Changing a nanobody against ribosome hibernation promoting factor

The target was ribosome hibernation promoting factor from Planctomycetota, possibly a single domain of it, and the binder was a 115-residue nanobody. All structures and outcomes here were computed, with effects judged at the modelled interface, and none was measured.

Target sequence: MQLNMTGRHIDISDAMRDYSQGKVDKLARYYDRITSVDVICEQEASRYRVEMVVRADHKHTFVAHVDASEFYEAVDLLVDKMGRQLTDHKDKVRNRKHSKTGLRMPEAE

Starting design: QVQLQESGGGLVQAGGSLRLSCAVSGITLSSYIMYWYRQAPGKQRELVAIIYLSGVTDYADSAKGRFTISRDNTKNTVYLQMDNLKPEDTAVYYCNAERFIGDYWGQGTQVTVSS

Backbone model:
């Protein structure tokens, strides 16, 4: 399965790529029509944000992201989250549904 | 200090178009997932559009096919192009930058669509 990884403000080592590839390859057990997987890794201070885009046949696109304190933890959580989306057969962004009610008031300046 | 400033709202007739802008300072836009939300009087705030780190976009069902989110990283600005506007689109529109603690929000811009 083709995996493209991009680091933003973080260098992606061969070990990080190999680990991520092994985890991503398991996504095929949930949905066997995956054509490509892109992962963007961002580091902000002591946190990692990783985003995964899974592209499948018929232009289906699934997006997930997580934040975690460790890179390998972030990849594990991300693959689990994407696996749940693929199992639910959701189109893109349905997990990002509806409003951010409650704590989402405009920030005071 | 982080600031998100929406602009481009106003009064427009049904079927018309508006382009909203969200000028961002204090953060690098490309490092954040960016959202547009809206809130009509007496209603809950609802998601309108998303642009992910990768540049992939998605939309609420009510906006699909009519609205386009985009960003210009050189101007540190997010846009919402709104076409074929309907009275139901009348709301205050907010841009939002997602964080793991305490999202950044703009103060909003009013869009009013008359029939």
């Amino acid at each position: 399965m083709q995996l493209n990884m991009t680091g933003r403000h973080i260098d992606i080592s061969d070990a990080m790529r190999d680990y991520s590839q092994g985890k991503v390859d398991k996504l095929a057990r949930y949905y066997d029509r995956i054509t490509s997987v892109d992962v963007i890794c961002e580091q902000e201070a002591s946190r990692y944000r990783v985003e995964m885009v899974v592209r499948a046949d018929h232009k289906h696109t699934f997006v997930a992201h997580v934040d975690a304190s460790e890179f390998y933890e972030a990849v594990d959580l991300l693959v689990d989250k994407m696996g749940r989306q693929l199992t639910d057969h959701k189109d893109k962004v349905r997990n990002r549904k509806h409003s951010k009610t409650g704590l989402r008031m405009p920030e005071a300046e | 200090q982080v600031q998100l400033q929406e602009s481009g709202g106003g009064l427009v007739q049904a079927g018309g178009s508006l382009r909203l802008s969200c000028a961002v300072s204090g953060i690098t836009l490309s490092s954040y997932i960016m959202y547009w939300y809206r809130q009509a009087p007496g209603k809950q705030r609802e998601l309108v559009a998303i642009i992910y780190l990768s540049g992939v976009t998605d939309y609420a069902d009510s906006a699909k096919g009519r609205f386009t989110i985009s960003r210009d990283n050189t101007k540190n600005t997010v846009y919402l192009q709104m076409d074929n506007l309907k009275p139901e689109d009348t709301a205050v529109y907010y841009c939002n930058a997602e964080r793991f603690i305490g999202d950044y929000w703009g103060q909003g811009t009013q869009v009013t669509v008359s029939s």

Numbering runs sequentially along each chain, not by an antibody scheme. The starting nanobody lay across the target's strands. In CDR1, S30 and Y32 hydrogen-bonded to target R8 and E44, while S31 and I33 rested against target E42 and H65. In CDR2, L53 and S54 hydrogen-bonded to target E51, flanked by Y52 and V56 on target V63. In CDR3, E98 bonded to target R49 and H65, and F100 lay against target R47 and D67. All changes below were to the binder.

The first variant was Y32->L/L53->I/N96->R. Y32 had bonded to target E44, L53 had lain against target I40, R49 and E51, and N96 had no steady partner. My read was a large loss in predicted affinity. The binder could not be placed reliably. Leucine cannot replace tyrosine's hydrogen bond, which may have contributed.

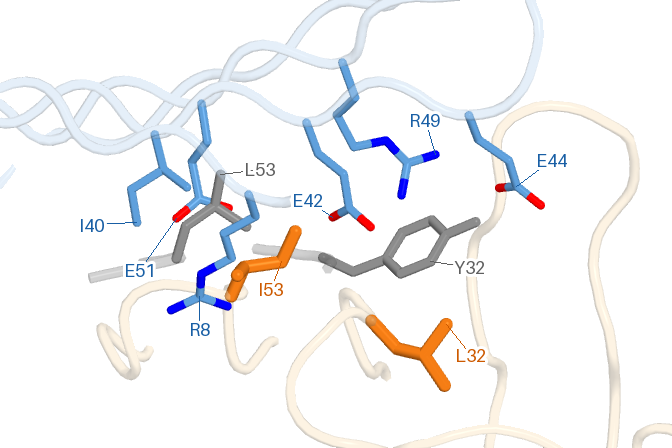
L53->I and Y32->L near target R8, I40, E42, E44, R49 and E51, with old side chains gray, new ones orange and target residues blue. Only one of the repeated predictions is pictured each time, with dashes for its possible hydrogen bonds; the discussion ignores those that don't recur across predictions.

S31->D/S54->L/Y59->Q changed the serine against target E42, the serine bonded to target E51 and a tyrosine without steady contact. The takeaway was that modelled binding deteriorated sharply. No dependable pose emerged, so there were no contacts to show which change mattered.

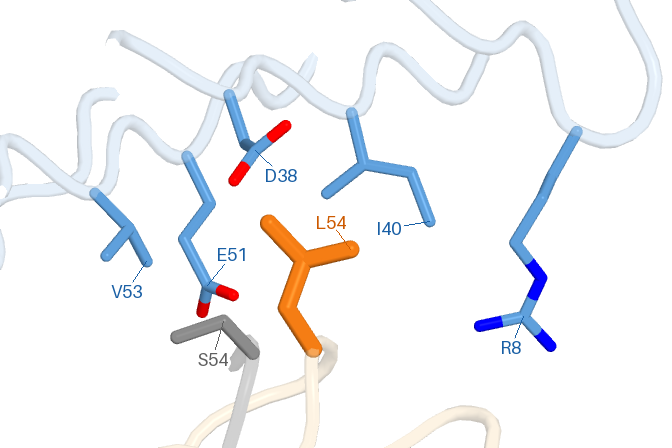
S54->L near target R8, D38, I40, E51 and V53.

L29->V/S54->L/G102->R again replaced the serine at target E51, along with two residues that had no steady partner. On a quick pass, it seemed to hurt predicted binding. Its placement was uncertain, and the cause stayed open.

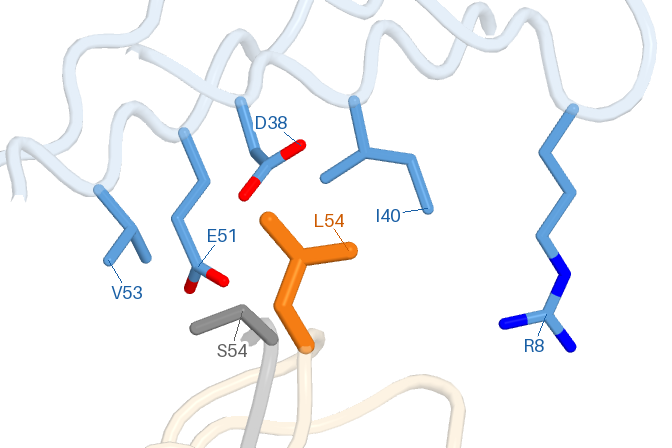
S54->L beside target R8, D38, I40, E51 and V53.

In S30->R/Y32->G/R99->P, the old S30 backbone had bonded to target R8, Y32 had bonded to target E44, and R99 had grazed target R49. This likely made a much looser binder than the start. The model found no settled arrangement. Arginine near target R8 could be repelled, and glycine and proline could both reshape the loops.

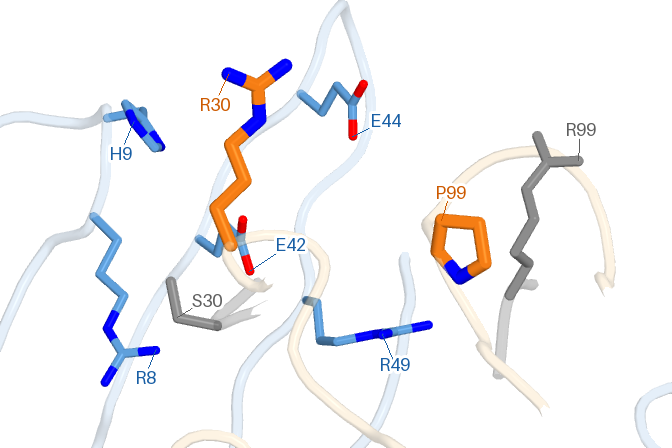
S30->R and R99->P near target R8, H9, E42, E44 and R49.

S30->N/S31->G/D58->I altered the serines at target R8 and E42 and an aspartate that brushed target V93. I read it as a steep drop in computed affinity. With no trustworthy pose, a more flexible CDR1 was only a guess at the reason.

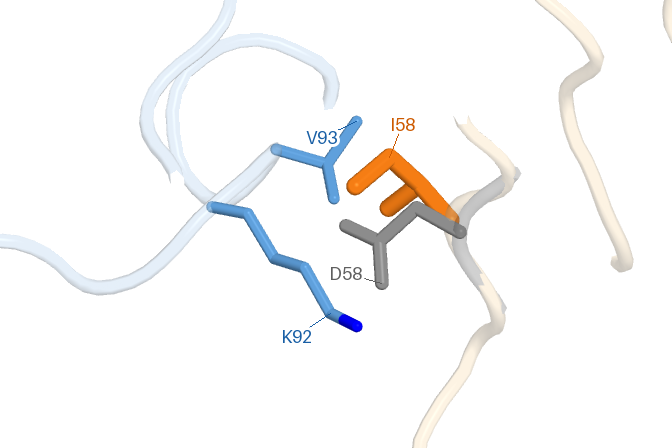
D58->I near target K92 and V93, with the variant laid onto the earlier design's pose.

S30->K/Y32->F/S54->Y replaced residues that had hydrogen-bonded to target R8, E44 and E51, respectively. Predicted binding deteriorated badly. The complex was poorly defined. Phenylalanine lacks the hydroxyl that could bond to E44, and lysine may have sat uneasily beside R8.

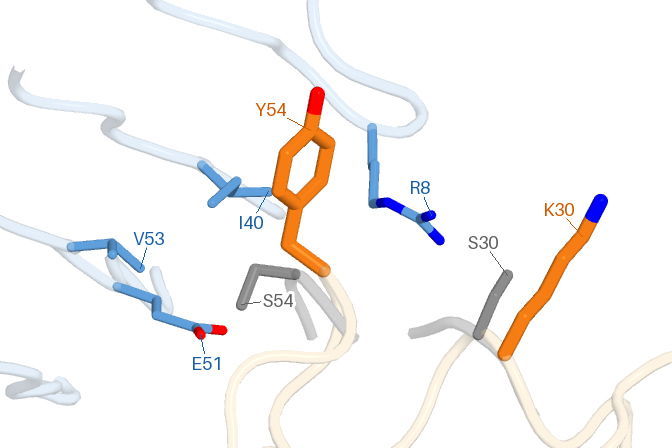
S54->Y and S30->K near target R8, I40, E51 and V53.

S31->D/I33->P/V56->F changed residues resting on target E42, on H65, and on V53 and V63. At a glance, it seemed very harmful to modelled binding. No reliable placement was found. Proline may have distorted the end of CDR1, or phenylalanine may have outgrown the valine's space.

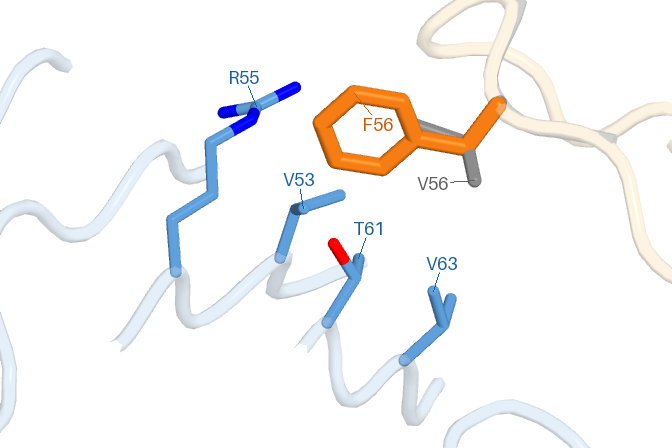
V56->F near target V53, R55, T61 and V63, with the variant laid onto the earlier design's pose.

S54->L/I101->G/G102->R replaced the serine bonded to target E51 and two CDR3 residues without steady contacts. This was predicted to make a much tighter binder, and it became the best design so far. The pose shifted. L54 kept the backbone bond to target E51 and spread over D38, V39, I40 and V53, a largely nonpolar patch suited to leucine. R102 formed a salt bridge with target E44, despite nearby R47, and G101 only skimmed target R49 and D67. Binder E98 gained a salt bridge to target R49, while Y52 and V56 reached target H65 and T61. The bonds from Y32 to target E44 and from L53 to target R8 disappeared.

S54->L and G102->R had fared poorly alongside L29->V, so context mattered. Glycine at 101 may have let CDR3 settle differently, or valine at 29 may have been the earlier obstacle.

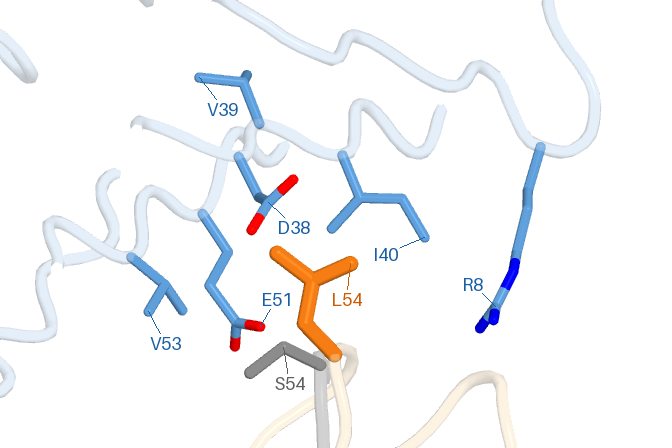
S54->L among target R8, D38, V39, I40, E51 and V53.

On this new base came L53->I/D58->I/R102->T. L53 had lain against target I40, R49 and E51, D58 had no steady partner, and R102 had paired with target E44. My read was a probable loss in computed affinity. In a shifted pose, I53 kept only its backbone bond to E51, and T102 had no steady contact. I58 reached target V63 and P106, apparently too little to offset the lost packing and salt bridge.

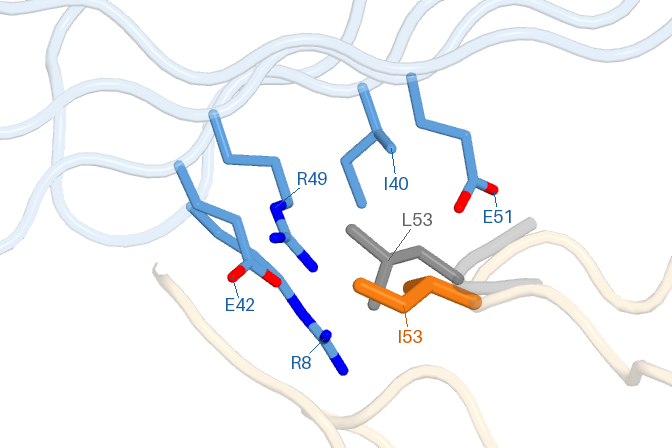
L53->I near target R8, I40, E42, R49 and E51.

S30->K/I50->L/L53->F changed the serine at target R8, an isoleucine without steady contact and the leucine over target I40, R49 and E51. The takeaway was far weaker predicted binding. The pose was unresolved, though charge repulsion at 30 or crowding at 53 was plausible.

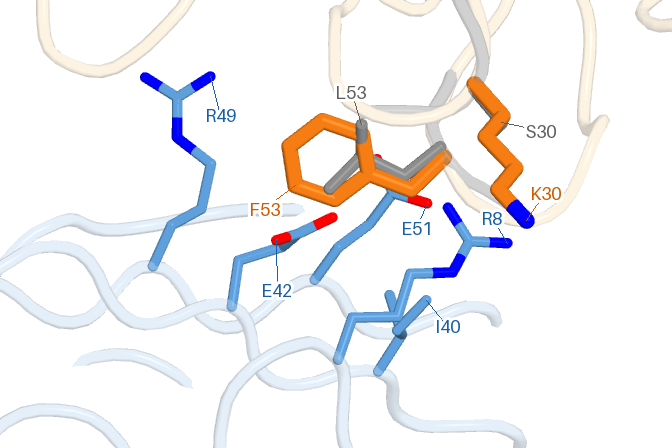
L53->F and S30->K near target R8, I40, E42, R49 and E51, with the variant laid onto the earlier design's pose.

Next was Y52->F/R99->K/F100->E. Y52 had rested on target E51, V63 and H65, R99 had paired with target E42 and E44, and F100 had covered target Q43, E44, R47, Y48, R49 and D67. It seemed to hurt modelled binding greatly. No convincing complex formed. Swapping a broad aromatic ring for an acid near E44 and D67 was the likeliest cause, though it was not isolated.

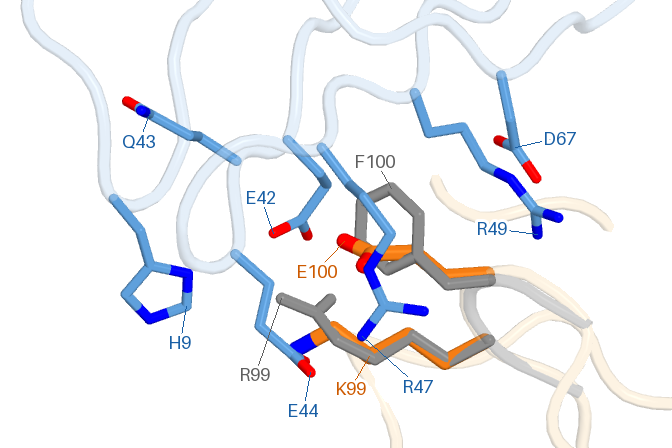
F100->E and R99->K near target H9, E42, Q43, E44, R47, R49 and D67, with the variant laid onto the earlier design's pose.

S31->D/D58->N/Y104->I replaced a serine now hydrogen-bonded to target E42 and two residues with no steady partner. The expected result was a tighter binder, and all three changes were carried forward. D31 formed a salt bridge with target R8 and a hydrogen bond to H9, although it sat near the like-charged E42. N58 and I104 made no steady contact. D31 offered the most visible explanation, but it had also appeared in two much weaker variants, so any benefit probably depended on the surrounding residues.

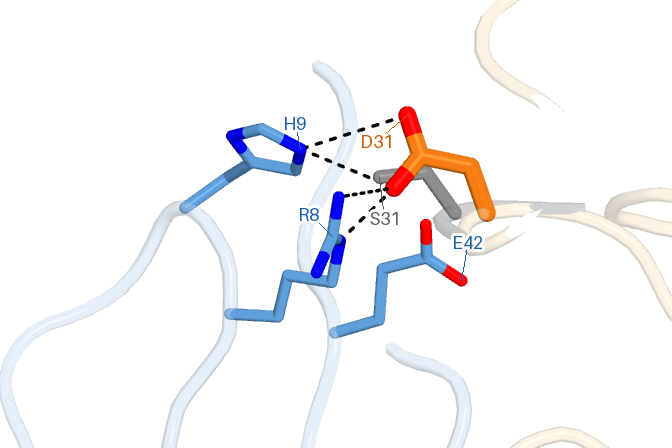
S31->D near target R8, H9 and E42.

I33->Y/R99->W/R102->H changed the isoleucine on target H65 and the arginines that paired with target E42 and E44. I read this as a large fall in predicted affinity. The pose moved, and Y33 added contact with target R49 and a hydrogen bond to E51. However, W99 merely leaned on E44, H102 had no steady partner, and binder S30 and D31 lost hydrogen bonds to target R8 and H9. Losing the salt bridges to the acidic patch probably outweighed the added contacts.

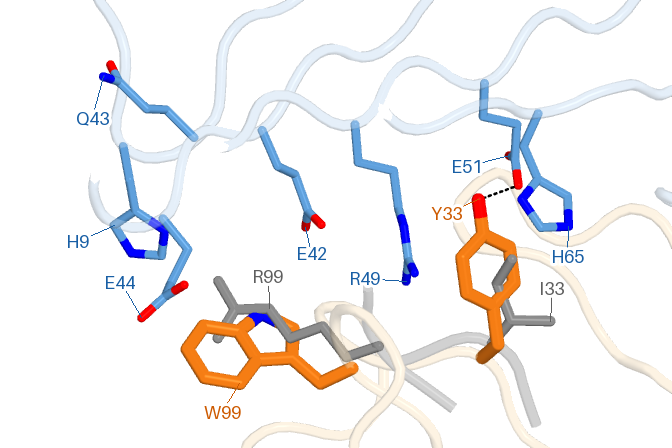
R99->W and I33->Y near target H9, E42, Q43, E44, R49, E51 and H65.

In I33->P/Y52->R/L54->G, I33 had touched target H65, Y52 had touched target E51, V63 and H65, and L54 had covered the patch around target I40. Computed binding deteriorated severely. The binder had no clear position, perhaps because so much nonpolar packing was removed at once.

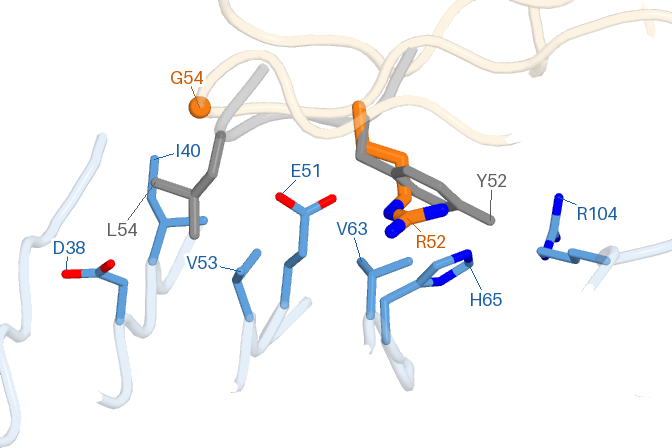
L54->G and Y52->R near target D38, I40, E51, V53, V63, H65 and R104, with the variant laid onto the earlier design's pose.

L53->Y/L54->N/N58->L replaced both leucines that lay on target I40 and bonded through their backbones to E51, plus an asparagine without steady contact. On a quick pass, predicted binding suffered heavily. The placement was unreliable. A bulkier residue at 53 and a polar one at 54 may have fitted this surface poorly.

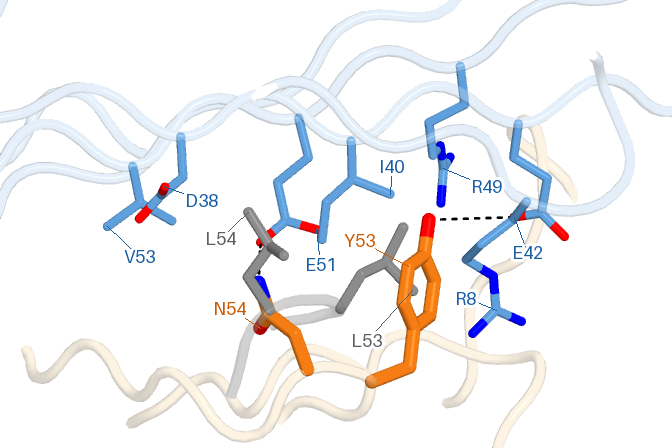
L54->N and L53->Y near target R8, D38, I40, E42, R49, E51 and V53.

L29->V/L54->S/N58->D changed the leucine over target D38, V39, I40 and V53 and two residues with no steady partner. The model suggested a looser binder than the best design so far. S54 regained its side-chain bond to target E51 but left the patch uncovered, and binder R99 lost its salt bridge to target E44. V29 and D58 had no steady contacts. This fitted leucine being more useful than serine in this pose, though the other changes could have contributed.

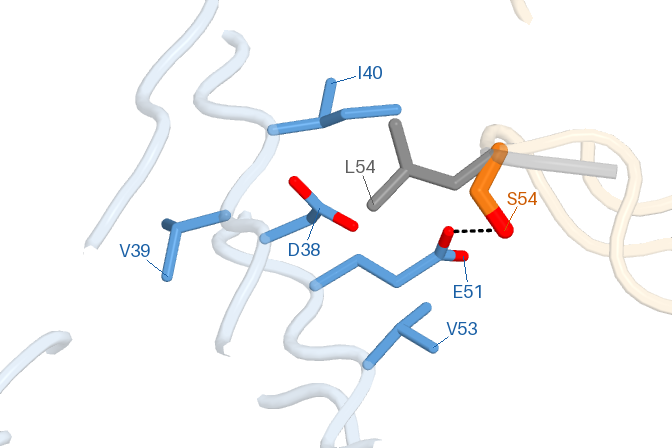
L54->S near target D38, V39, I40, E51 and V53.

S30->D/I33->F/Y35->H altered the serine bonded to target R8, the isoleucine on target H65 and a tyrosine that grazed target H65 and R104. My read was a major loss in modelled affinity. D30 bonded to R8 only through its backbone, F33 touched target R49 as well as H65, and H35 had no steady contact. Binder Y52 and F100 lost packing against target E51 and Q43, with small gains nearby. These modest differences did not explain so large a drop.

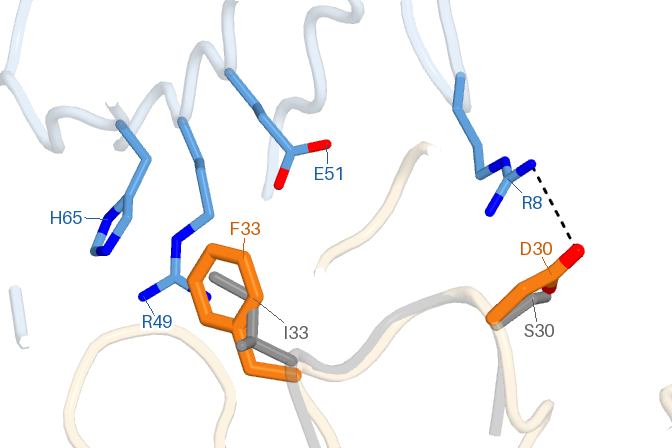
I33->F and S30->D near target R8, R49, E51 and H65.

L53->R/Y59->M/E98->Y replaced the leucine on target I40 and E51, a tyrosine without steady contact and the glutamate paired with target R49 and R104. The takeaway was much poorer predicted binding. No pose could be trusted. Tyrosine cannot keep those salt bridges, and arginine at 53 may have been repelled by target R49.

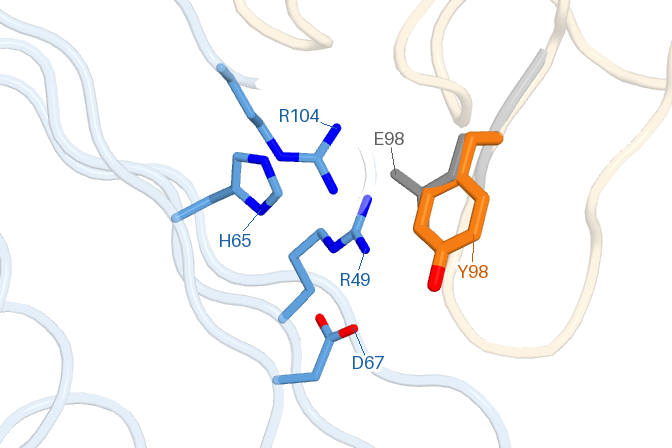
E98->Y near target R49, H65, D67 and R104, with the variant laid onto the earlier design's pose.

In D31->N/Y35->L/E98->R, D31 had engaged target R8 and H9, Y35 had brushed target H65 and R104, and E98 had paired with target R49 and R104. It seemed to damage computed binding badly. The arrangement was again uncertain. Neutralizing one acid and reversing the charge of the other probably undid the match to the target's arginines.

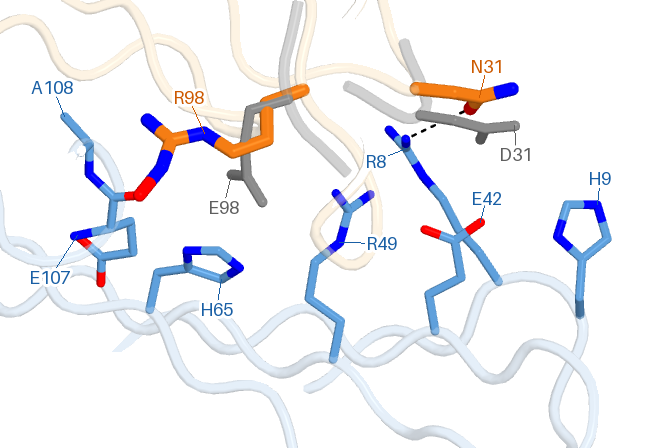
D31->N and E98->R near target R8, H9, E42, R49, H65, E107 and A108.

The best design overall carried S31->D/S54->L/D58->N/I101->G/G102->R/Y104->I. It was predicted to bind far better than the start, with a confidently modelled interface.

Final design: QVQLQESGGGLVQAGGSLRLSCAVSGITLSDYIMYWYRQAPGKQRELVAIIYLLGVTNYADSAKGRFTISRDNTKNTVYLQMDNLKPEDTAVYYCNAERFGRDIWGQGTQVTVSS

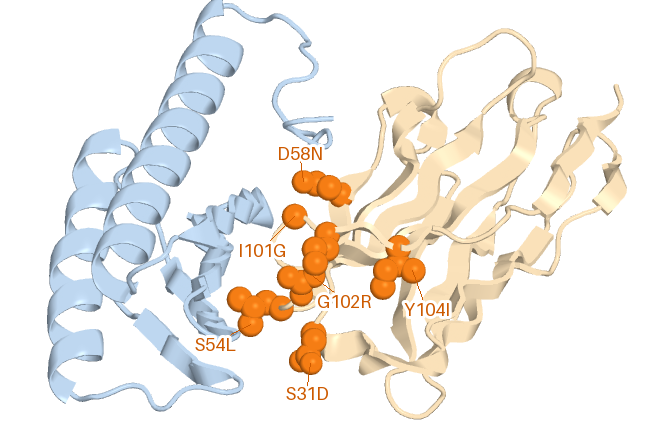
The whole final complex, with the target pale blue, the binder pale orange and side chains that differ from the start as orange spheres.

For this target, the predictions favored a nonpolar CDR2 surface bordered by matched charges. Binder L53 and L54 covered the area around target I40 while their backbones bonded to E51, and Y52 and V56 extended the packing toward target V63. CDR3 was best served by an acid at 98 for target R49 and R104, arginines at 99 and 102 for the acidic E42 and E44 patch, and an aromatic ring at 100, with glycine at 101 possibly helping the loop fit. In CDR1, the favored design had serine at 30 and aspartate at 31 facing target R8, and isoleucine at 33 against target H65.

The predictions argued against positive charge at 30, proline or aromatic rings at 33, replacing the leucine at 53, and removing the CDR3 charges. Every variant combined several changes, and L54, D31 and R102 each also appeared in weaker combinations, so the predictions favored these residues as a set, without establishing any one alone.